Mutations in an antibody Fv designed against a DUF2218 domain-containing protein

The binder covers a mostly helical surface of the DUF2218 domain-containing protein, formed by two stretches that lie far apart in sequence and an adjoining loop. All structures described here are predicted, and every statement about binding rests on computation rather than measurement.

Target sequence: MAVISQLTLETTEVQRVIKRLGNHWKHKFEVVEQDGKTLIPFSDTDNVLLSFNETHLFAKLTTVDSDATTKLQQVVLNHINRMANQEFDGTWVDAPSE

Starting design: VH: QVQLQESGPGLVKPSETLSLTCTVSGFSIDDDPWHWVRQAPGKGLEWLGVIWSDGETDYNTPFTSRLTISVDTSKNQFSLKLSSVTAADTAVYYCAREEFTGLDHWGQGTLVTVSS VL: EIVLTQSPDFQSVTPKEKVTITCRASQSVDSSLHWYQQKPDQSPKLLIKHANTLASGIPSRFSGSGSGTDFTLTINSLEAEDAATYYCQQSLRFPLTFGQGTKLEIK

Predicted starting complex, target first:
């Protein structure tokens, strides 16, 4: 069963951050941009979907198990912080599979 | 395969501007970010700054008034200018690419000597 | 800014021995800590990324461990070509910072 967790961060630099994340990872992963969203497939089983509005960045992390969740939650938040040059105080929230 | 090569004058007079260019091959410069790092003779590594493909920069604090990093996407190059140099700026200057958080590709480095 | 302090500054080592180098951060860098090797007159080379992941092409005798503020680079069964200076570097936040370096020489 896939584990789903979500991160919501308040920022007005969302498009710049998401572009930088996509550019950073596109040489390692097959990054897909569609309908204003950016999908970064870390593996066949693990990915993050990035989306935004005018004031928030949203990250939906899908992982194969809880070990992958813990590792990739940290990786994603740390990269967001770097791309924004800002230390967001975000907390990942578990979400039910649907 | 990514390759980075620094170029520019190896000798600069005090008070003048040090100017270097990094030529990138194997990747587009749009695959940011791109860094400059230096190393004074016999000393450790010192991070100078980073440029993103949109032209935004982040500089190490001591250099904010003297350092300019720029990008030329049409030539697949990024450049460093350090103004008002002194002998303390004598160092090997490296350009580097960050991929997945590490600086995993480095240029060969170029020695710049500041001497009267 | 985040200060990285390496220990020791210098170590004279015998081939085949296990070598341990430490890096301490002034505040937590989580796992955003990388290790580089630099041989004389060469560019730095990435050895370990994210505290414990071997970079591409690096021999398995190199390993890294730690998280937060305390990190270790280990060379199991040192070889002569491992004589070099080793740096830790944090990438959690700008400015990026390096440790002062640890020089390994062969006895």
């Amino acid at each position: 069963m896939a584990v789903i967790s979500q991160l919501t961060l308040e920022t007005t630099e969302v498009q710049r951050v998401i572009k930088r994340l996509g550019n950073h990872w596109k040489h390692k992963f097959e990054v897909v941009e569609q309908d204003g969203k950016t999908l970064i497939p870390f593996s066949d089983t693990d990915n993050v979907l990035l989306s935004f509005n005018e004031t928030h960045l949203f990250a939906k992390l899908t992982t194969v198990d809880s070990d992958a969740t813990t590792k990739l939650q940290q990786v994603v938040l740390n990269h967001i912080n770097r791309m924004a040059n800002q230390e967001f105080d975000g907390t990942w929230v578990d979400a039910p599979s649907e | 395969q990514v390759q980075l090569q620094e170029s520019g004058p190896g000798l600069v007079k005090p008070s003048e501007t040090l100017s270097l260019t990094c030529t990138v091959s194997g990747f587009s410069i749009d695959d940011d970010p791109w860094h400059w790092v230096r190393q004074a003779p016999g000393k450790g590594l010192e991070w100078l700054g980073v440029i993103w493909s949109d032209g935004e920069t982040d500089y190490n604090t001591p250099f904010t008034s003297r350092l300019t990093i720029s990008v030329d996407t049409s030539k697949n190059q990024f450049s460093l200018k350090l103004s008002s140099v002194t002998a303390a700026d004598t160092a090997v200057y490296y350009c580097a690419r960050e991929e997945f958080t590490g600086l995993d590709h480095w240029g060969q480095g170029t020695l710049v000597t500041v001497s009267s | 800014e985040i200060v990285l302090t390496q220990s020791p500054d210098f170590q004279s080592v015998t081939p085949k021995e296990k070598v341990t180098i430490t890096c301490r951060a002034s505040q937590s860098v989580d796992s955003s800590l990388h290790w580089y090797q630099q041989k004389p007159d060469q560019s730095p080379k990435l050895l370990i990324k994210h505290a414990n992941t071997l970079a591409s092409g690096i021999p398995s005798r190199f390993s890294g461990s730690g998280s937060g503020t305390d990190f270790t680079l280990t060379i199991n069964s040192l070889e002569a070509e491992d004589a070099a200076t080793y740096y830790c570097q944090q990438s959690l936040r700008f400015p990026l910072t390096f440790g002062q370096g640890t020089k390994l020489e062969i006895k």

Binder residues carry the label HC (heavy chain) or LC (light chain), and unlabelled residues belong to the target. Numbering is sequential along each chain.

The first trial makes HC Thr101Asp + LC Phe94Leu. HC Thr101, in CDR-H3, only grazes His24, His79 and Arg82, while LC Phe94, in CDR-L3, rests against Arg82. The pair raises predicted affinity, and this design becomes the parent sequence, on which further mutations are made. HC Asp101 forms a salt bridge with Arg82 and a hydrogen bond to His79, and LC Leu94 lies against Asn85. The new charge pair plausibly helps, though this trial cannot divide the credit.

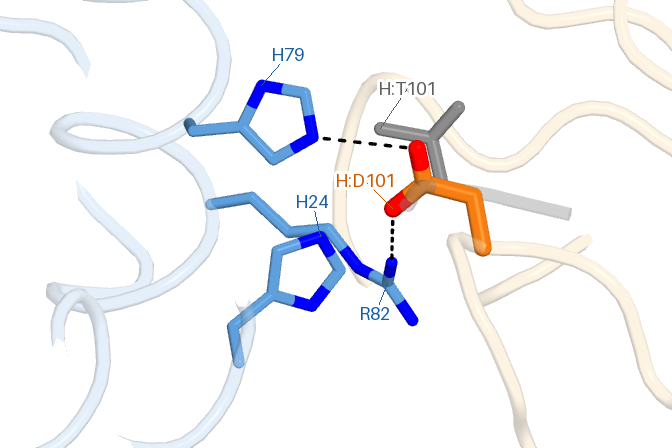
HC Thr101Asp beside His24, His79 and Arg82, with the old side chain gray, the new one orange and target residues blue. These views use one predicted model apiece and draw its polar contacts as dashes; a bond that most other predictions lack is treated as absent in the text.

The second trial makes HC His35Gln + HC Asp101Val. HC His35, in CDR-H1, lightly touches Arg82, and HC Asp101 engages His79 and Arg82. With these mutations, the Fv is predicted to bind worse. HC Gln35 has no steady contact, and HC Val101 sits against Val75. Valine can supply neither the salt bridge nor the hydrogen bond, which probably contributes to the loss.

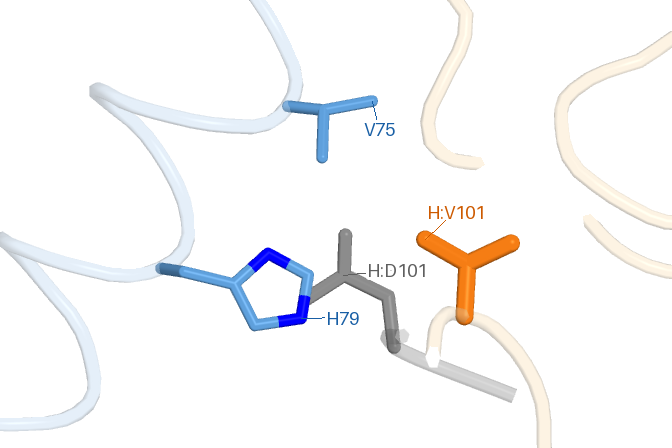
HC Asp101Val near Val75 and His79, with the old binder laid onto the new pose.

Next, HC Glu98Asp + LC Leu94Ile alters a CDR-H3 salt bridge partner of Arg82 and the leucine beside Asn85. Against the parent sequence, the pair is expected to lose on binding. HC Asp98 keeps the bridge, but LC Ile94 scarcely reaches Asn85, and heavy-chain hydrogen bonds to Asn23 and His27 disappear. Either the shorter acid or the differently branched isoleucine may shift the fit.

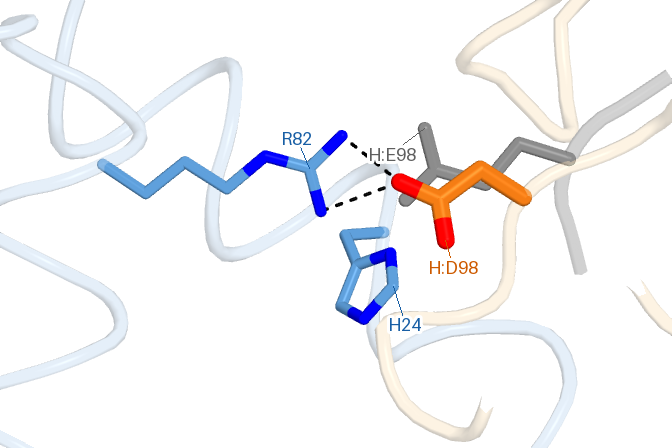
HC Glu98Asp with His24 and Arg82.

LC Arg93Leu replaces a CDR-L3 arginine that forms a salt bridge with Glu87. Predicted affinity stands about level with that of the parent sequence, which is retained. The leucine still lies against Glu87, suggesting that this charge pair adds little beyond simple contact.

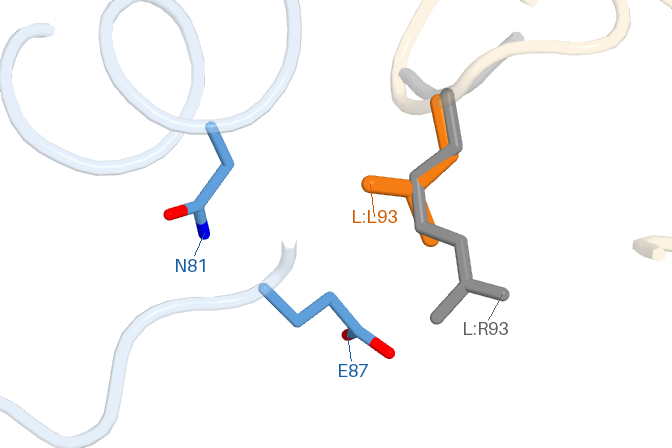
LC Arg93Leu with Asn81 and Glu87.

HC Phe100Asp changes a CDR-H3 ring that rests against His27 and Lys28. The mutation raises predicted affinity greatly and joins the parent sequence. HC Asp100 stays against Lys28 and adds a salt bridge to it, while neighbouring HC Glu99 takes up contact with His27. The lysine's positive charge appears better served by a carboxylate than by an aromatic ring.

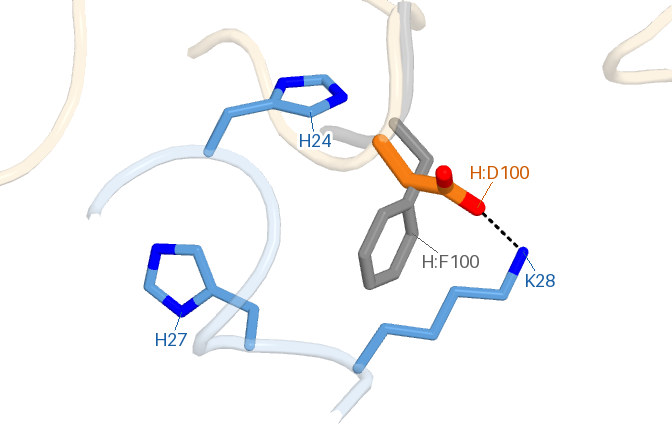
HC Phe100Asp with His24, His27 and Lys28.

HC Asp101Tyr replaces the acid that bonds to His79 and pairs with Arg82. With this mutation, the Fv is predicted to bind far worse. The tyrosine still hydrogen-bonds to His79 and touches both residues, but the salt bridge is gone, as are contacts elsewhere with His27 and Gln74. Charge therefore seems important here, although the added bulk may also cost something.

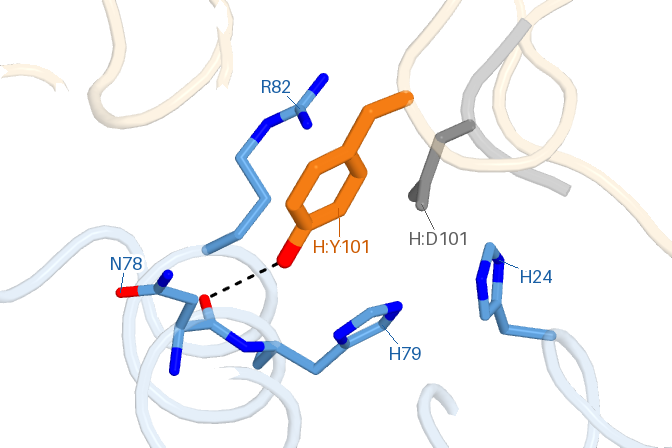
HC Asp101Tyr with His24, Asn78, His79 and Arg82.

The seventh trial makes HC Glu99Tyr + HC Asp100Phe, where the glutamate touches His27 and the aspartate pairs with Lys28. The variant loses to the parent sequence on modelled binding. HC Tyr99 keeps the His27 contact and HC Phe100 meets His24, Trp25 and Lys28, while HC Asp101 lets go of His79. The broader packing apparently fails to repay the lost polar interactions.

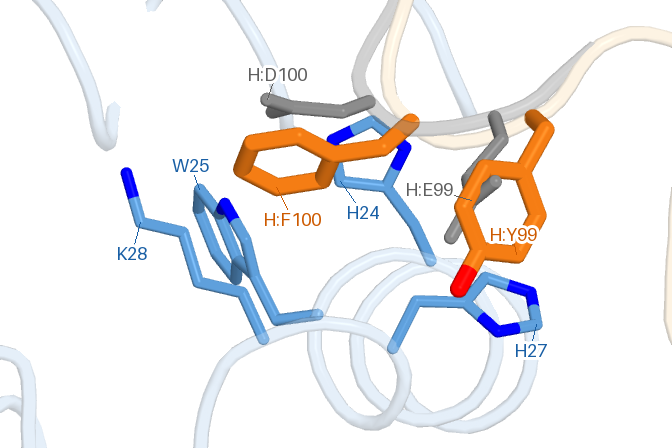
HC Glu99Tyr + HC Asp100Phe with His24, Trp25, His27 and Lys28.

HC Trp52Tyr + HC Asp101Tyr changes the CDR-H2 tryptophan lying against Arg20 and Met83, together with the acid facing His79 and Arg82. Computed affinity stands far below that of the parent sequence. HC Tyr52 keeps both contacts, while HC Tyr101 again lacks the salt bridge. Because HC Asp101Tyr alone produces a large loss, the effect of the smaller ring cannot be judged.

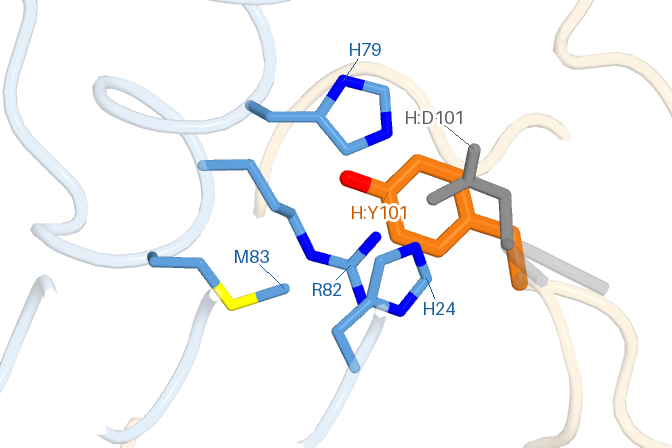
HC Asp101Tyr with His24, His79, Arg82 and Met83.

HC Asp100Ser puts a small neutral side chain in place of the partner of Lys28. This lowers predicted affinity sharply. The serine only brushes His24 and no longer engages Lys28. Since both serine and phenylalanine fare worse than aspartate, the benefit at this position probably comes from the charge pair rather than from removing a bulky ring.

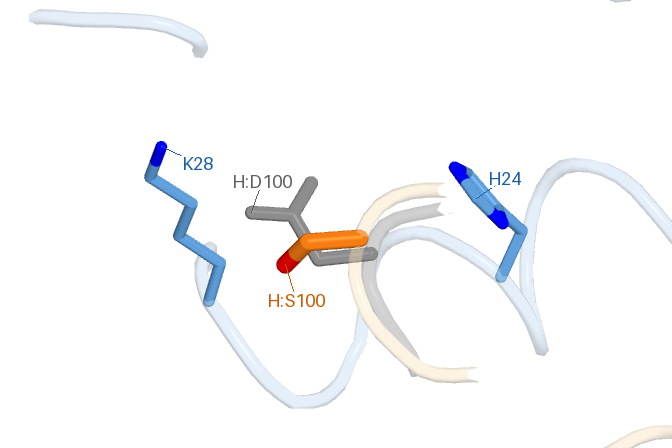
HC Asp100Ser with His24 and Lys28.

The tenth trial, HC Trp52Phe + LC Arg93Tyr, changes the ring against Arg20 and Met83 and the arginine paired with Glu87. The Fv is predicted to bind far worse. The modelled complex is too uncertain for its contacts to explain why. The earlier tolerance of LC Arg93Leu casts some suspicion on losing the tryptophan, but LC Tyr93 could also be responsible.

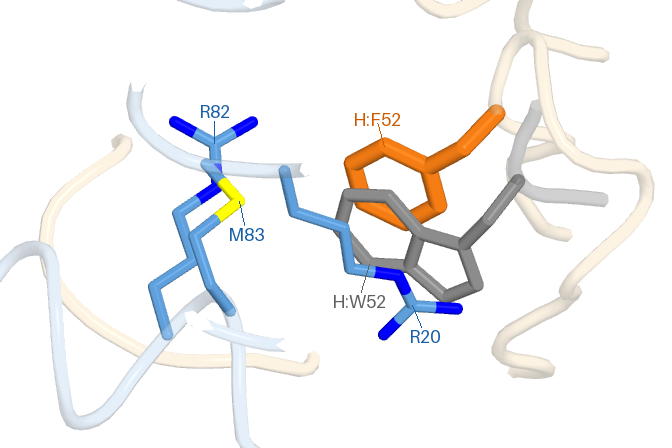
HC Trp52Phe with Arg20, Arg82 and Met83.

HC Asp32Tyr + HC Glu99Leu replaces two acids that touch His27, of which the first, in CDR-H1, also hydrogen-bonds to it. The pair wins on predicted binding and is carried into the parent sequence. Both new side chains lie against His27, and HC Asp31 gains a backbone hydrogen bond to it. The histidine ring may prefer uncharged neighbours, though neither mutation is tested alone.

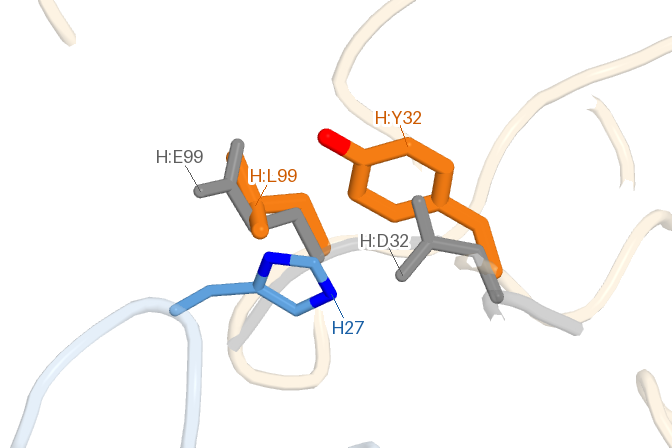
HC Asp32Tyr + HC Glu99Leu with His27.

HC Glu56Tyr + LC Leu92Ile alters a CDR-H2 acid paired with Arg16 and a CDR-L3 leucine against Asn78. Predicted affinity stands roughly level with that of the parent sequence, so neither is kept. HC Tyr56 lies along Arg16 and hydrogen-bonds to it, perhaps making up for the salt bridge, and LC Ile92 preserves the Asn78 contact.

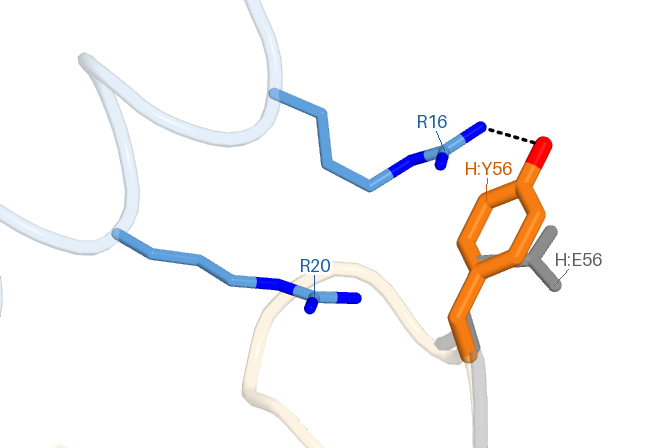
HC Glu56Tyr with Arg16 and Arg20.

HC Glu56Gln + LC Leu92Trp revisits the same partners of Arg16 and Asn78. With this pair, the Fv is expected to bind worse. HC Gln56 trades the salt bridge for a hydrogen bond, and LC Trp92 spreads over Gln74 and Asn78, while LC Asp30 loses its hydrogen bond to Asn78. Glutamine may compensate less well than tyrosine, or the large indole may disturb its neighbours.

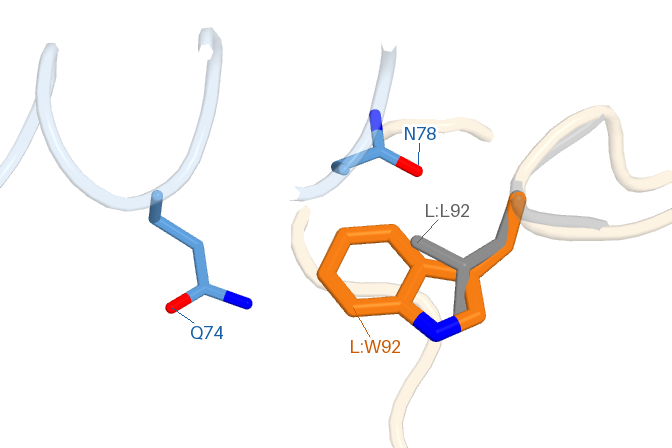
LC Leu92Trp with Gln74 and Asn78.

HC Ser53Leu + HC Leu99Asn changes a CDR-H2 serine hydrogen-bonded to Asn23 and the leucine against His27. This leaves predicted affinity about unchanged, and the parent sequence stays. HC Leu53 rests on Asn23, HC Asn99 hardly reaches His27, and HC Tyr32 gains a hydrogen bond to that histidine. Both positions seem tolerant, unless opposing effects cancel.

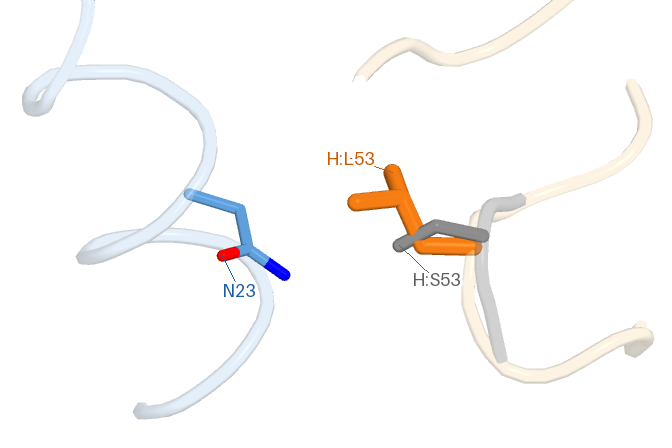
HC Ser53Leu with Asn23.

HC Glu56Gln + HC Asp58His replaces two CDR-H2 acids, one paired with Arg16 and the other hydrogen-bonded to Asn85. Against the parent sequence, the variant loses heavily on computed binding. HC Gln56 touches Arg16 and hydrogen-bonds to Arg20, and HC His58 keeps the Asn85 bond, but HC Trp52 parts from Met83. Removing two negative charges from a loop facing two arginines is a plausible cause.

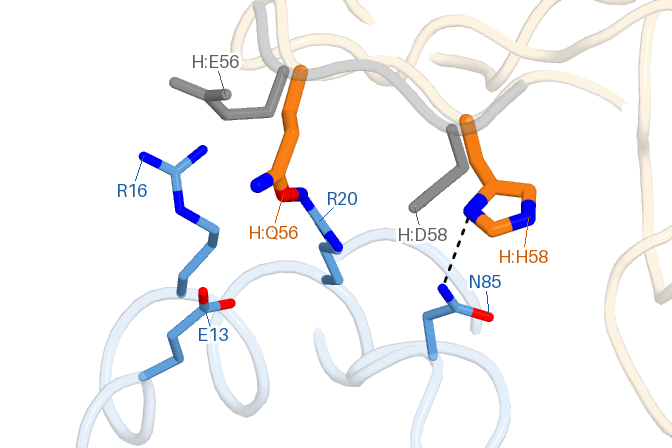
HC Glu56Gln + HC Asp58His with Glu13, Arg16, Arg20 and Asn85.

HC Tyr32Asn + HC Asp54Arg changes the ring against His27 and a CDR-H2 acid that touches Arg16 and pairs with Arg20. Predicted affinity stands below that of the parent sequence. HC Asn32 hydrogen-bonds to His27, while HC Arg54 comes close to the similarly charged Lys19. HC Glu56 and HC Asp58 take over pairing with Arg20, so repulsion or the lost ring contact may explain the decline.

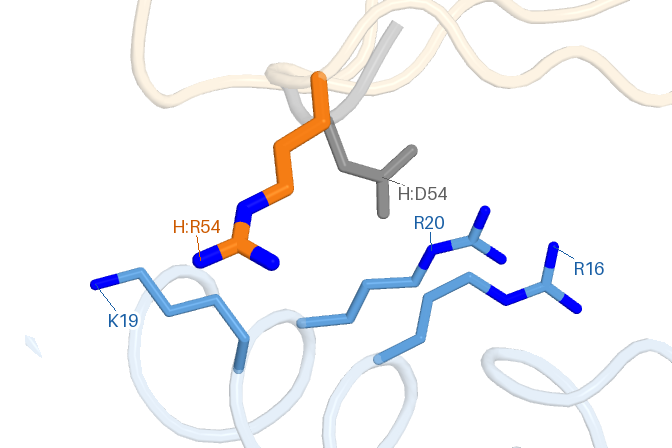
HC Asp54Arg with Arg16, Lys19 and Arg20.

The best design is the one from the eleventh trial, carrying HC Asp32Tyr + HC Glu99Leu + HC Phe100Asp + HC Thr101Asp + LC Phe94Leu. It is predicted to bind far better than the starting design, and its interface is modelled with confidence.

Final design: VH: QVQLQESGPGLVKPSETLSLTCTVSGFSIDDYPWHWVRQAPGKGLEWLGVIWSDGETDYNTPFTSRLTISVDTSKNQFSLKLSSVTAADTAVYYCARELDDGLDHWGQGTLVTVSS VL: EIVLTQSPDFQSVTPKEKVTITCRASQSVDSSLHWYQQKPDQSPKLLIKHANTLASGIPSRFSGSGSGTDFTLTINSLEAEDAATYYCQQSLRLPLTFGQGTKLEIK

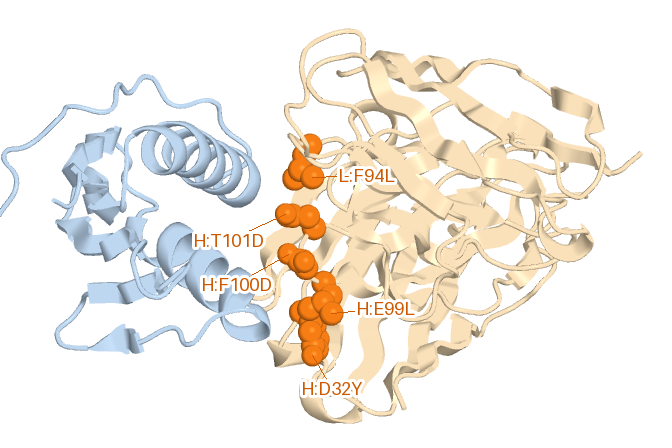
The whole final complex, with the target pale blue, the binder pale orange and side chains that differ from the start as orange spheres.

The predictions favor a binder that meets this target's basic residues with acids. The clearest cases are HC Asp100 against Lys28 and HC Asp101 against Arg82 and His79, each supported by single mutations. Paired mutations suggest keeping HC Glu98 near Arg82, and an acidic CDR-H2, with HC Asp54, HC Glu56 and HC Asp58, facing Arg16, Arg20 and Asn85, although HC Tyr56 appears acceptable.

Around these charges, the predictions more tentatively favor uncharged residues such as HC Tyr32 and HC Leu99 at His27, HC Trp52 over Arg20 and Met83, and medium-sized aliphatic side chains such as LC Leu92 and LC Leu94. HC positions 53 and 99 and LC position 93 allow some variation. The changes to avoid are neutral replacements at HC positions 100 and 101, even ones that add packing, and probably stripping several acids from CDR-H2 or placing a positive charge near Lys19.